# A helical minibinder on the surface of CheW

The starting design is a 71-residue minibinder that lays two helices against the bacterial chemotaxis protein CheW. Every structure here is modeled, and every verdict on binding is a prediction from the modeled interface, not a measurement.

Target sequence: MSVAAITETTQYLTFKLATEVFALDITKVREVLDFTAVTKVPRTPDFMRGVINLRGSVVPVVDMRLKFNMSRTEQTVNTCIIITEINLDGDKVVLGALADSVQEVIDLEPGQIEPAPRIGTRLNTEFIKGMGKRDDQFIIILEIDRIFSTEELIEVHEAKATAA

Starting design: SNALELTREEFLMFMFIFRAMLMGFMMELERLEESGEATLESYMRAFEEFLEGFEEYVEIFEKFVREKRNQ

Structure prediction before any mutation:
Amino acid sequence: MSVAAITETTQYLTFKLATEVFALDITKVREVLDFTAVTKVPRTPDFMRGVINLRGSVVPVVDMRLKFNMSRTEQTVNTCIIITEINLDGDKVVLGALADSVQEVIDLEPGQIEPAPRIGTRLNTEFIKGMGKRDDQFIIILEIDRIFSTEELIEVHEAKATAA
Amino acid sequence: SNALELTREEFLMFMFIFRAMLMGFMMELERLEESGEATLESYMRAFEEFLEGFEEYVEIFEKFVREKRNQ
């Protein structure tokens, strides 16, 4: 089984990337910050925007648009950093995810969630738990732990090495 | 002396970003290979730029950790 089924009503924080509405399980969200200056870390992939100092902790900030093959995030008055907790190889780490805006917390029942269809070829569906429907709006439900797994990083390098 | 000891959480964050830097470096090497620009000179330049970035990253990371310890 490559994707776990969603079996309970769960609360989600909704947010926008470009014209699409996305959602995260609210239990993965620690807080939402207004956009603040991000200290760049040189020589990282484009999705790594840099780091911030969050009350003394170093928190990496990632550009979610770039992980989904969208254009780089441009700062506006609505731009937010969603502080999330992910499981990285059994350890809990904290990351900031850039979003164009944060909307609301909603409840979705399992019957409101469908398997991720192929909606446009530019979306990377391996990071998608499913699609929610609310008021005729599709909501892309993310699996945040998979976006930055060690396997994601290692597989890119291993595949290239074997092809060479 | 300069005993900036990292907690496990600090170390994991340091390594997370360091792995991202390694990925960026490997991607640059692959780009040079695929574009036909791979030479000893271009590889040395890429490595030098990686090292400069790493030094800069270490400074950023240490600054943030020391700010935490001063609170």
């Amino acid at each position: 089984m490559s994707v776990a089924a969603i079996t309970e009503t769960t609360q989600y924080l909704t947010f926008k990337l470009a014209t699409e509405v996305f959602a995260l399980d609210i239990t993965k969200v620690r807080e939402v910050l207004d956009f603040t200056a991000v200290t760049k870390v040189p020589r990282t992939p484009d999705f790594m925007r840099g780091v911030i100092n969050l009350r003394g902790s170093v928190v990496p900030v990632v550009d979610m648009r770039l992980k989904f093959n969208m254009s780089r995030t441009e700062q506006t008055v609505n731009t937010c950093i969603i502080i999330t907790e992910i499981n990285l190889d059994g350890d809990k780490v904290v990351l900031g995810a850039l979003a164009d805006s944060v909307q609301e917390v909603i409840d979705l029942e399992p019957g409101q969630i469908e398997p991720a269809p192929r909606i446009g070829t530019r979306l990377n569906t391996e990071f998608i738990k499913g699609m929610g429907k609310r008021d005729d709006q599709f909501i892309i439900i993310l699996e945040i732990d998979r976006i930055f797994s060690t396997e994601e990083l290692i597989e890119v390098h291993e595949a290239k090495a074997t092809a060479a | 002396s300069n005993a900036l000891e990292l907690t496990r959480e600090e170390f994991l964050m340091f390594m997370f970003i360091f792995r991202a830097m390694l990925m960026g470096f490997m991607m640059e090497l692959e780009r040079l290979e695929e574009s036909g620009e791979a030479t000893l000179e271009s590889y040395m330049r890429a490595f030098e730029e990686f090292l400069e970035g790493f030094e800069e990253y270490v400074e950023i990371f240490e600054k943030f950790v020391r700010e935490k310890r001063n609170q």

Helix 1 presents a largely hydrophobic face. Its Phe16 rests against target Met48, Pro60, Leu95 and Phe148, with Met13 and Ile17 also gathered around Pro60, while its Arg8 forms a salt bridge with target Asp91. Helix 2 follows the target loop from Thr39 to Arg43, then crosses the strands carrying target Val51, Asn53 and Val58. This is the first working design.

## The flanks of both helices

Judged against the working design, p.Lys68Gln confers no change in predicted binding. Near the end of helix 2, lysine leans on target Gly56. Glutamine keeps that contact and hydrogen-bonds to target Asn53 and the Gly56 backbone. These bonds may merely replace ones made with water, and Lys68 stays.

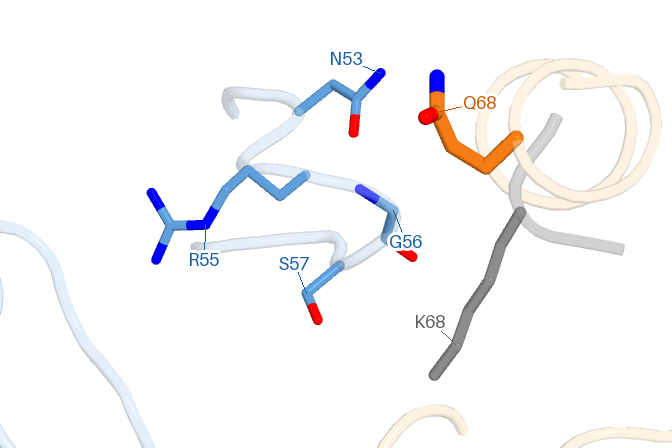
The p.Lys68Gln site, with the old side chain in gray, the new one in orange, and target Asn53, Arg55, Gly56 and Ser57 in blue. In every panel, a dashed line is a polar contact in that particular model; only those that persist from model to model count as bonds in the text.

With p.Leu22Lys, the binder is predicted to be on par with the working design. Neither side chain at this helix 1 position holds a contact with CheW, so the new charge presumably has little to attract or repel there.

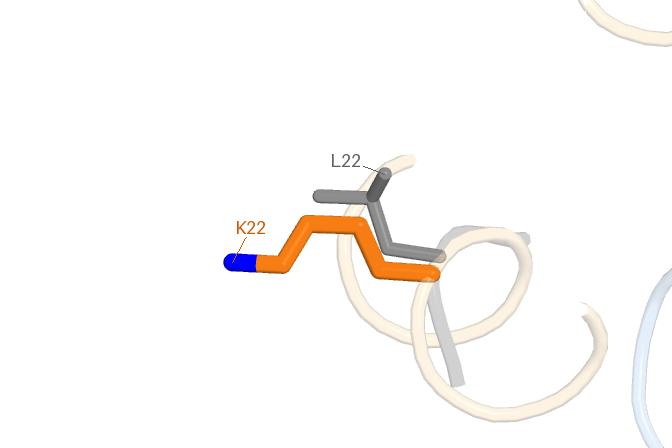
The p.Leu22Lys site, with no target residue close enough to draw.

For the p.Leu22Gly variant, computed affinity holds steady. Position 22 remains clear of the target, while binder Phe16 picks up target Leu153 and binder Met26 leaves target His157. Glycine usually destabilizes a helix, but no cost shows in this comparison.

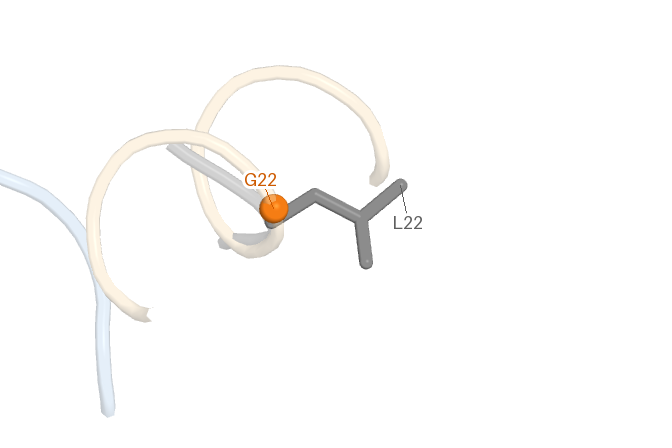
A close-up of p.Leu22Gly, with no target residue in range.

All told, the p.Gly53Ala variant is expected to bind no differently. Glycine in helix 2 only grazes target Pro42 and Arg43, and the added methyl group settles against both. There is evidently room for it, but it brings no clear gain and is not kept.

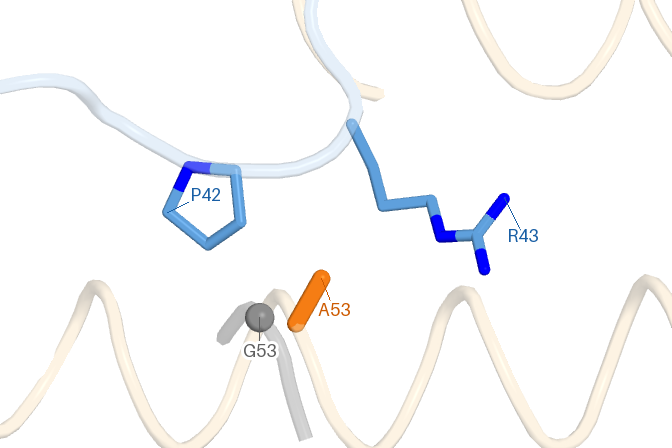
The p.Gly53Ala mutation beside target Pro42 and Arg43.

Relative to the working design, p.Phe61Leu makes the modeled interaction neither stronger nor weaker. The ring on helix 2 touches target Val58, whereas leucine finds no lasting partner. Elsewhere, binder Ile17 gains target Met48 and binder Met26 loses target His157. The ring's contact appears dispensable.

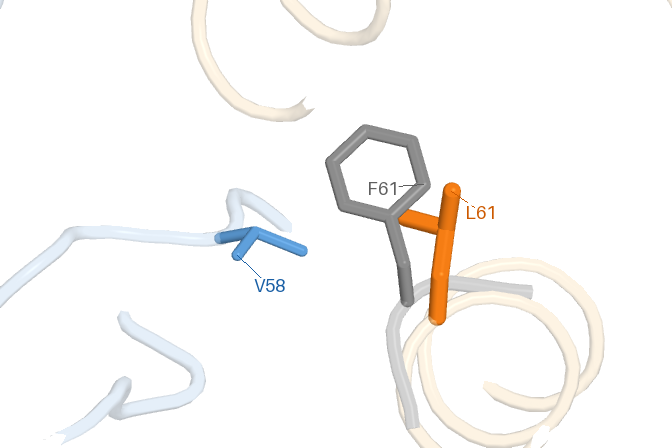
The p.Phe61Leu mutation beside target Val58.

Swap in p.Gly53Val and the binder ends up far weaker in the prediction. Where glycine sits just off target Pro42 and Arg43, valine yields no reliable placement of the binder. Since alanine fits, I suspect that a side chain branching so close to the backbone crowds this loop. Gly53 stays.

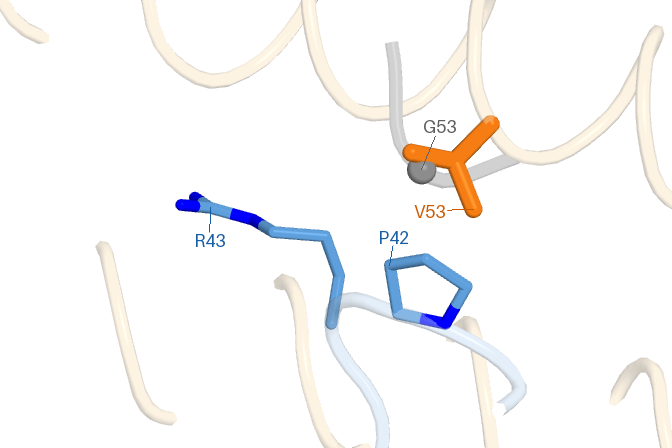
The p.Gly53Val site with target Pro42 and Arg43.

Set against the working design, p.Met27Val leaves predicted binding unchanged. Methionine reaches from helix 1 to target Pro45, and the shorter valine gives up that contact. It seems to contribute little, perhaps because binder Met23 also covers the proline.

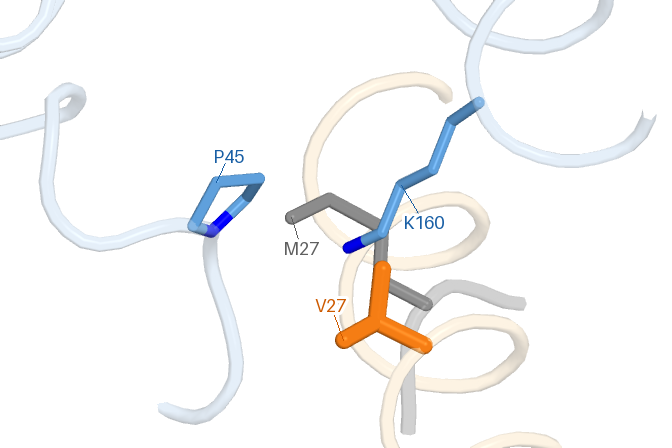
The p.Met27Val site with target Pro45 and Lys160.

## Along the target's loops and strands

The p.Ile60His variant is predicted to be much looser than the working design. Isoleucine on helix 2 lies against target Thr39, but with histidine the complex cannot be modeled with confidence. A flat, polar ring may be a poor substitute for an aliphatic group here, though there are no new contacts to check that against.

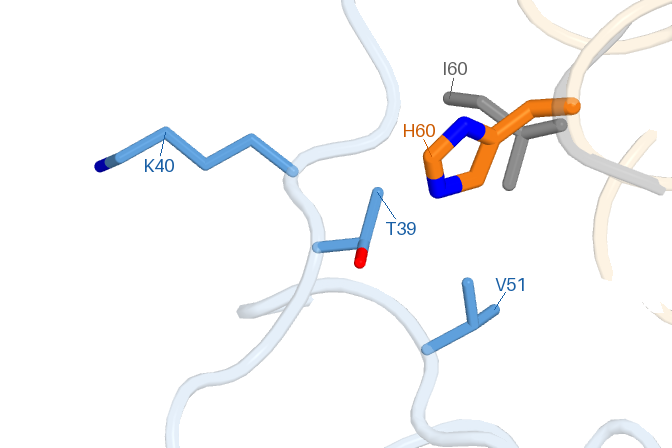
The p.Ile60His variant laid onto the earlier design's pose, with target Thr39, Lys40 and Val51.

For p.Leu22Phe, predicted affinity stays level. The ring engages CheW no more than leucine does. With charged, tiny and aromatic replacements all tolerated, position 22 appears to lie outside the interface, and leucine is retained.

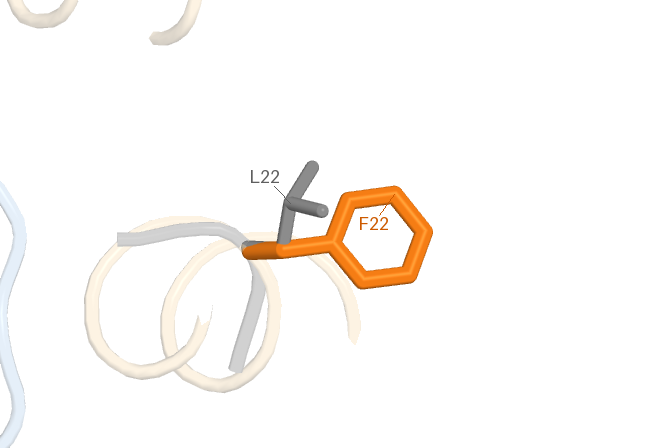
The p.Leu22Phe site, with no target residue near enough to show.

Overall, the p.Ile17Tyr variant is computed to bind more weakly. Isoleucine on helix 1 nestles against target Val41 and Pro60, while the tyrosine variant has no trustworthy pose. Its long ring and hydroxyl probably suit this nonpolar spot poorly, and the working design keeps Ile17.

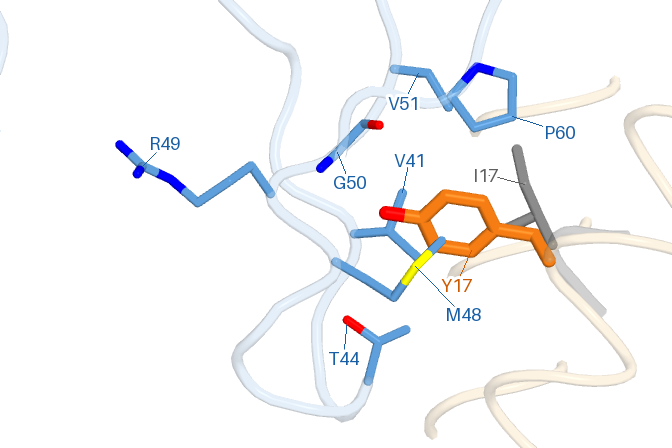
The p.Ile17Tyr site among target residues including Val41, Met48, Val51 and Pro60.

Compared with the working design, p.Met23Ser neither strengthens nor weakens the predicted interaction. Methionine on helix 1 touches target Pro45 and Leu153, and serine meets target Ile154 instead. Binder Met13 and Phe16 gain target Val58 and Leu153, respectively, while binder Met26 loses target His157. These shifts may offset one another.

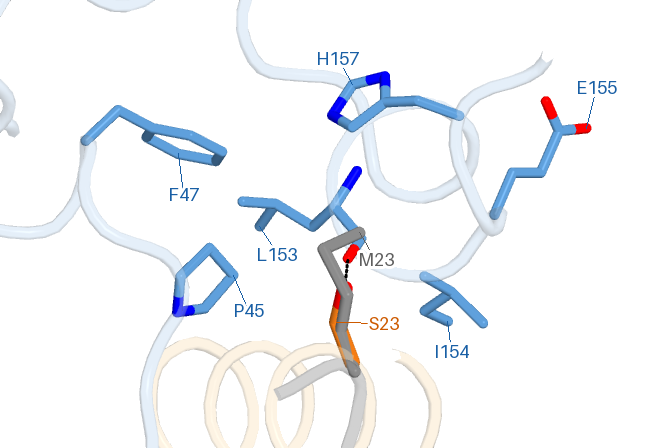
The p.Met23Ser site with target residues including Pro45, Phe47, Leu153 and Ile154.

Put in p.Phe64Ile and the prediction is a far stronger binder. Phenylalanine on helix 2 spreads over target Val51, Ile52, Asn53 and Val58. Isoleucine keeps Asn53 and Val58, releases the other two and adds target Gly56. Meanwhile, binder Met13 gains target Val58 and binder Phe16 loses target Met48. The contacts alone do not explain so large a gain, but the more compact side chain may let the helix seat better on the strands. This variant becomes the working design.

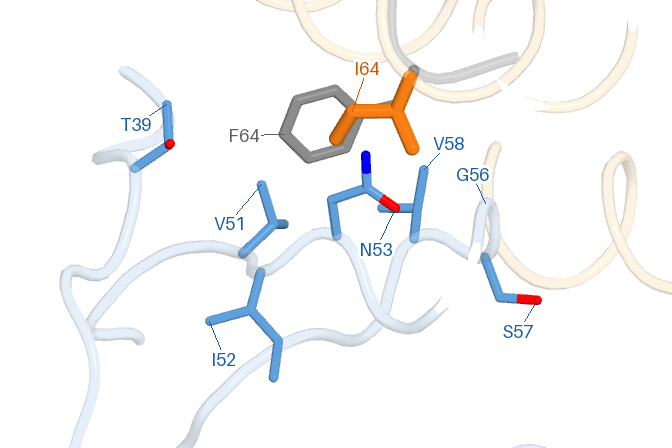
The p.Phe64Ile site with target residues including Val51, Ile52, Asn53, Gly56 and Val58.

## Charged edge, amino terminus and the middle of helix 1

Judged against the new working design, p.Glu49Tyr brings no change in computed binding. Glutamate on helix 2 forms a salt bridge with target Arg43, and tyrosine loses the charge pairing but still lies against the arginine. Either the bridge is worth little or the ring compensates for it.

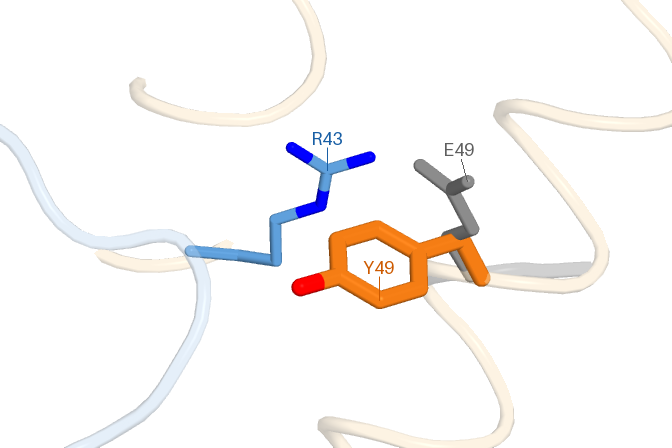
The p.Glu49Tyr mutation beside target Arg43.

With p.Ala3Pro, expected binding is on par with the working design. The position lies in the binder's amino-terminal loop, where neither residue keeps contact with CheW and proline's rigidity is presumably easy to accommodate.

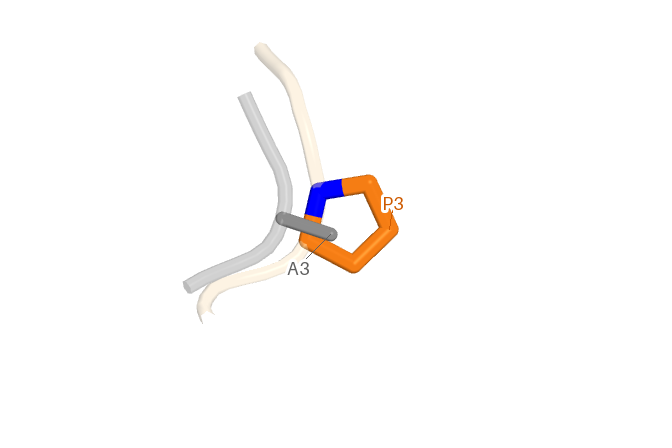
A close-up of p.Ala3Pro, with no target residue close enough to appear.

For the p.Ala20Phe variant, predicted affinity improves. Alanine on helix 1 only brushes target Arg43, Thr44 and Pro45. Phenylalanine reaches a hydrophobic cluster formed by target Phe47, Met48, Val62, Phe148 and Leu153, and burying a ring there is the likely source of the gain.

Its neighbors adjust as well. Binder Met13 trades target Val58 for Val94, binder Ile17 trades target Val41 for Val51, and binder Phe16 adds target Val93. On helix 2, Glu67 loses its hydrogen bond to target Asn53. Phe20 joins Ile64 in the working design.

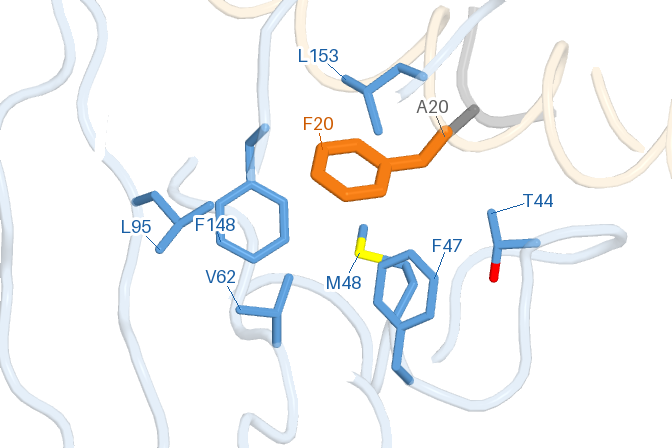
The p.Ala20Phe site among target residues including Phe47, Met48, Val62, Phe148 and Leu153.

## Helix 2 and the patch around target Pro60

On balance, the p.Lys68Asp variant is predicted to bind no differently from this working design. Aspartate touches target Gly56 just as lysine does. Since neutral glutamine is also tolerated, charge seems to matter little at this end of helix 2.

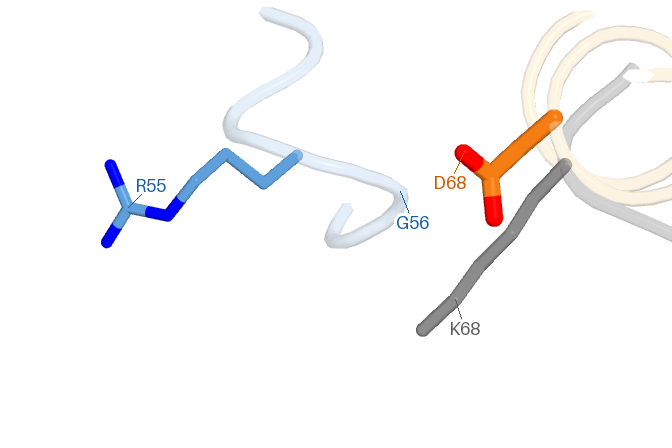
The p.Lys68Asp mutation beside target Arg55 and Gly56.

Relative to the working design, p.Gly53Asp makes the computed interaction neither stronger nor weaker. Aspartate closes the gap glycine leaves to target Pro42 and Arg43 and forms a salt bridge with the arginine, which binder Phe50 now touches too. Binder Met13 gains target Val58, but binder Ile17 loses target Val51 and Val58, and binder Arg19 loses target Leu88, so the changes may cancel. Although tested in a different background, aspartate suggests that valine's trouble is its branching more than its size. Glycine is retained.

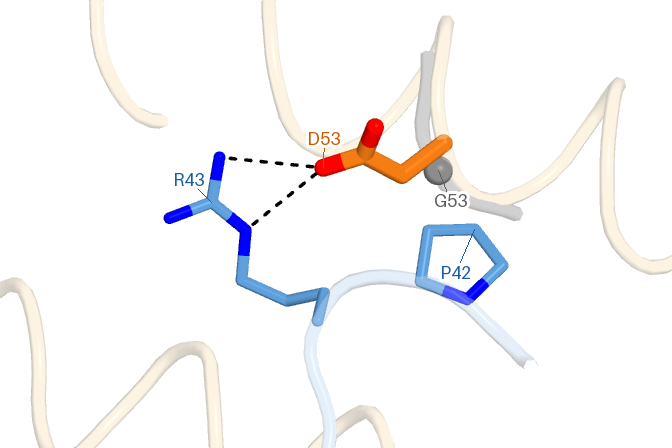
The p.Gly53Asp site with target Pro42 and Arg43.

Swap in p.Ile60Ser and the design ends up a weaker predicted binder. The small, polar serine fails to maintain isoleucine's contact with target Thr39. Taken with the histidine result, this suggests that helix 2 needs nonpolar bulk here, and Ile60 stays.

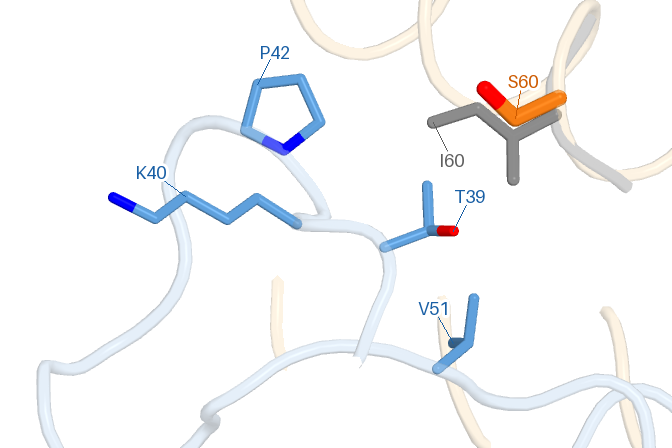
The p.Ile60Ser site with target Thr39, Lys40, Pro42 and Val51.

Against the working design, p.Met13Asp confers no change in modeled binding. Methionine on helix 1 lies across target Pro60, Val93 and Val94, whereas aspartate only skims target Ser57 and Val58. I would expect a cost for losing that hydrophobic packing, and the contacts do not explain its absence. The mutation is not carried forward.

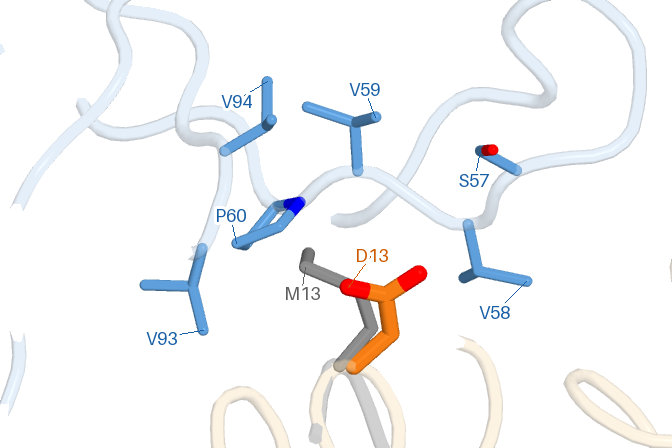
The p.Met13Asp site with target residues including Ser57, Val58, Pro60, Val93 and Val94.

## The interface as a whole

The best design carries p.Ala20Phe and p.Phe64Ile. It is predicted to bind far better than the start, and its interface is modeled with confidence.

Final design: SNALELTREEFLMFMFIFRFMLMGFMMELERLEESGEATLESYMRAFEEFLEGFEEYVEIFEKIVREKRNQ

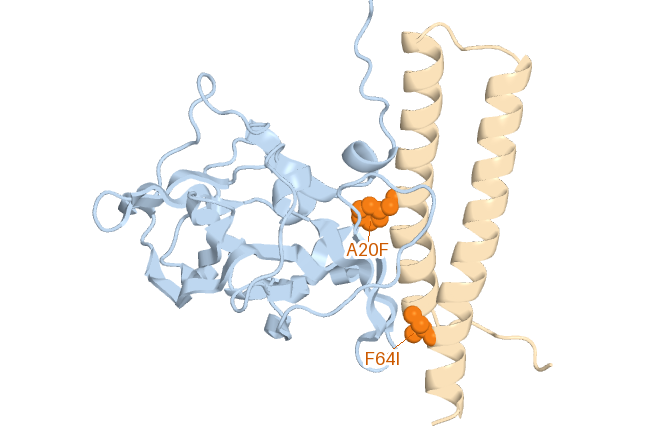
The whole final complex, with the target pale blue, the binder pale orange, and the side chains that differ from the start as orange spheres.

Against CheW, the predictions favor hydrophobic side chains of well-matched shape. On the binder, that means an aromatic ring at position 20 to reach the cluster around target Phe47 and Phe148, and a compact isoleucine at 64 against target Asn53 and Val58. They also favor keeping isoleucine at 17, by target Pro60, and at 60, by target Thr39. Binder Phe16 is well embedded too, although no variant tests it.

Binder positions 3, 13, 22, 23, 27, 49, 61 and 68 tolerate the individual replacements tried, and extra hydrogen bonds at 68 or a salt bridge at 53 bring no net predicted gain. The models argue against tyrosine at 17, polar side chains at 60 and a beta-branched residue such as valine at 53.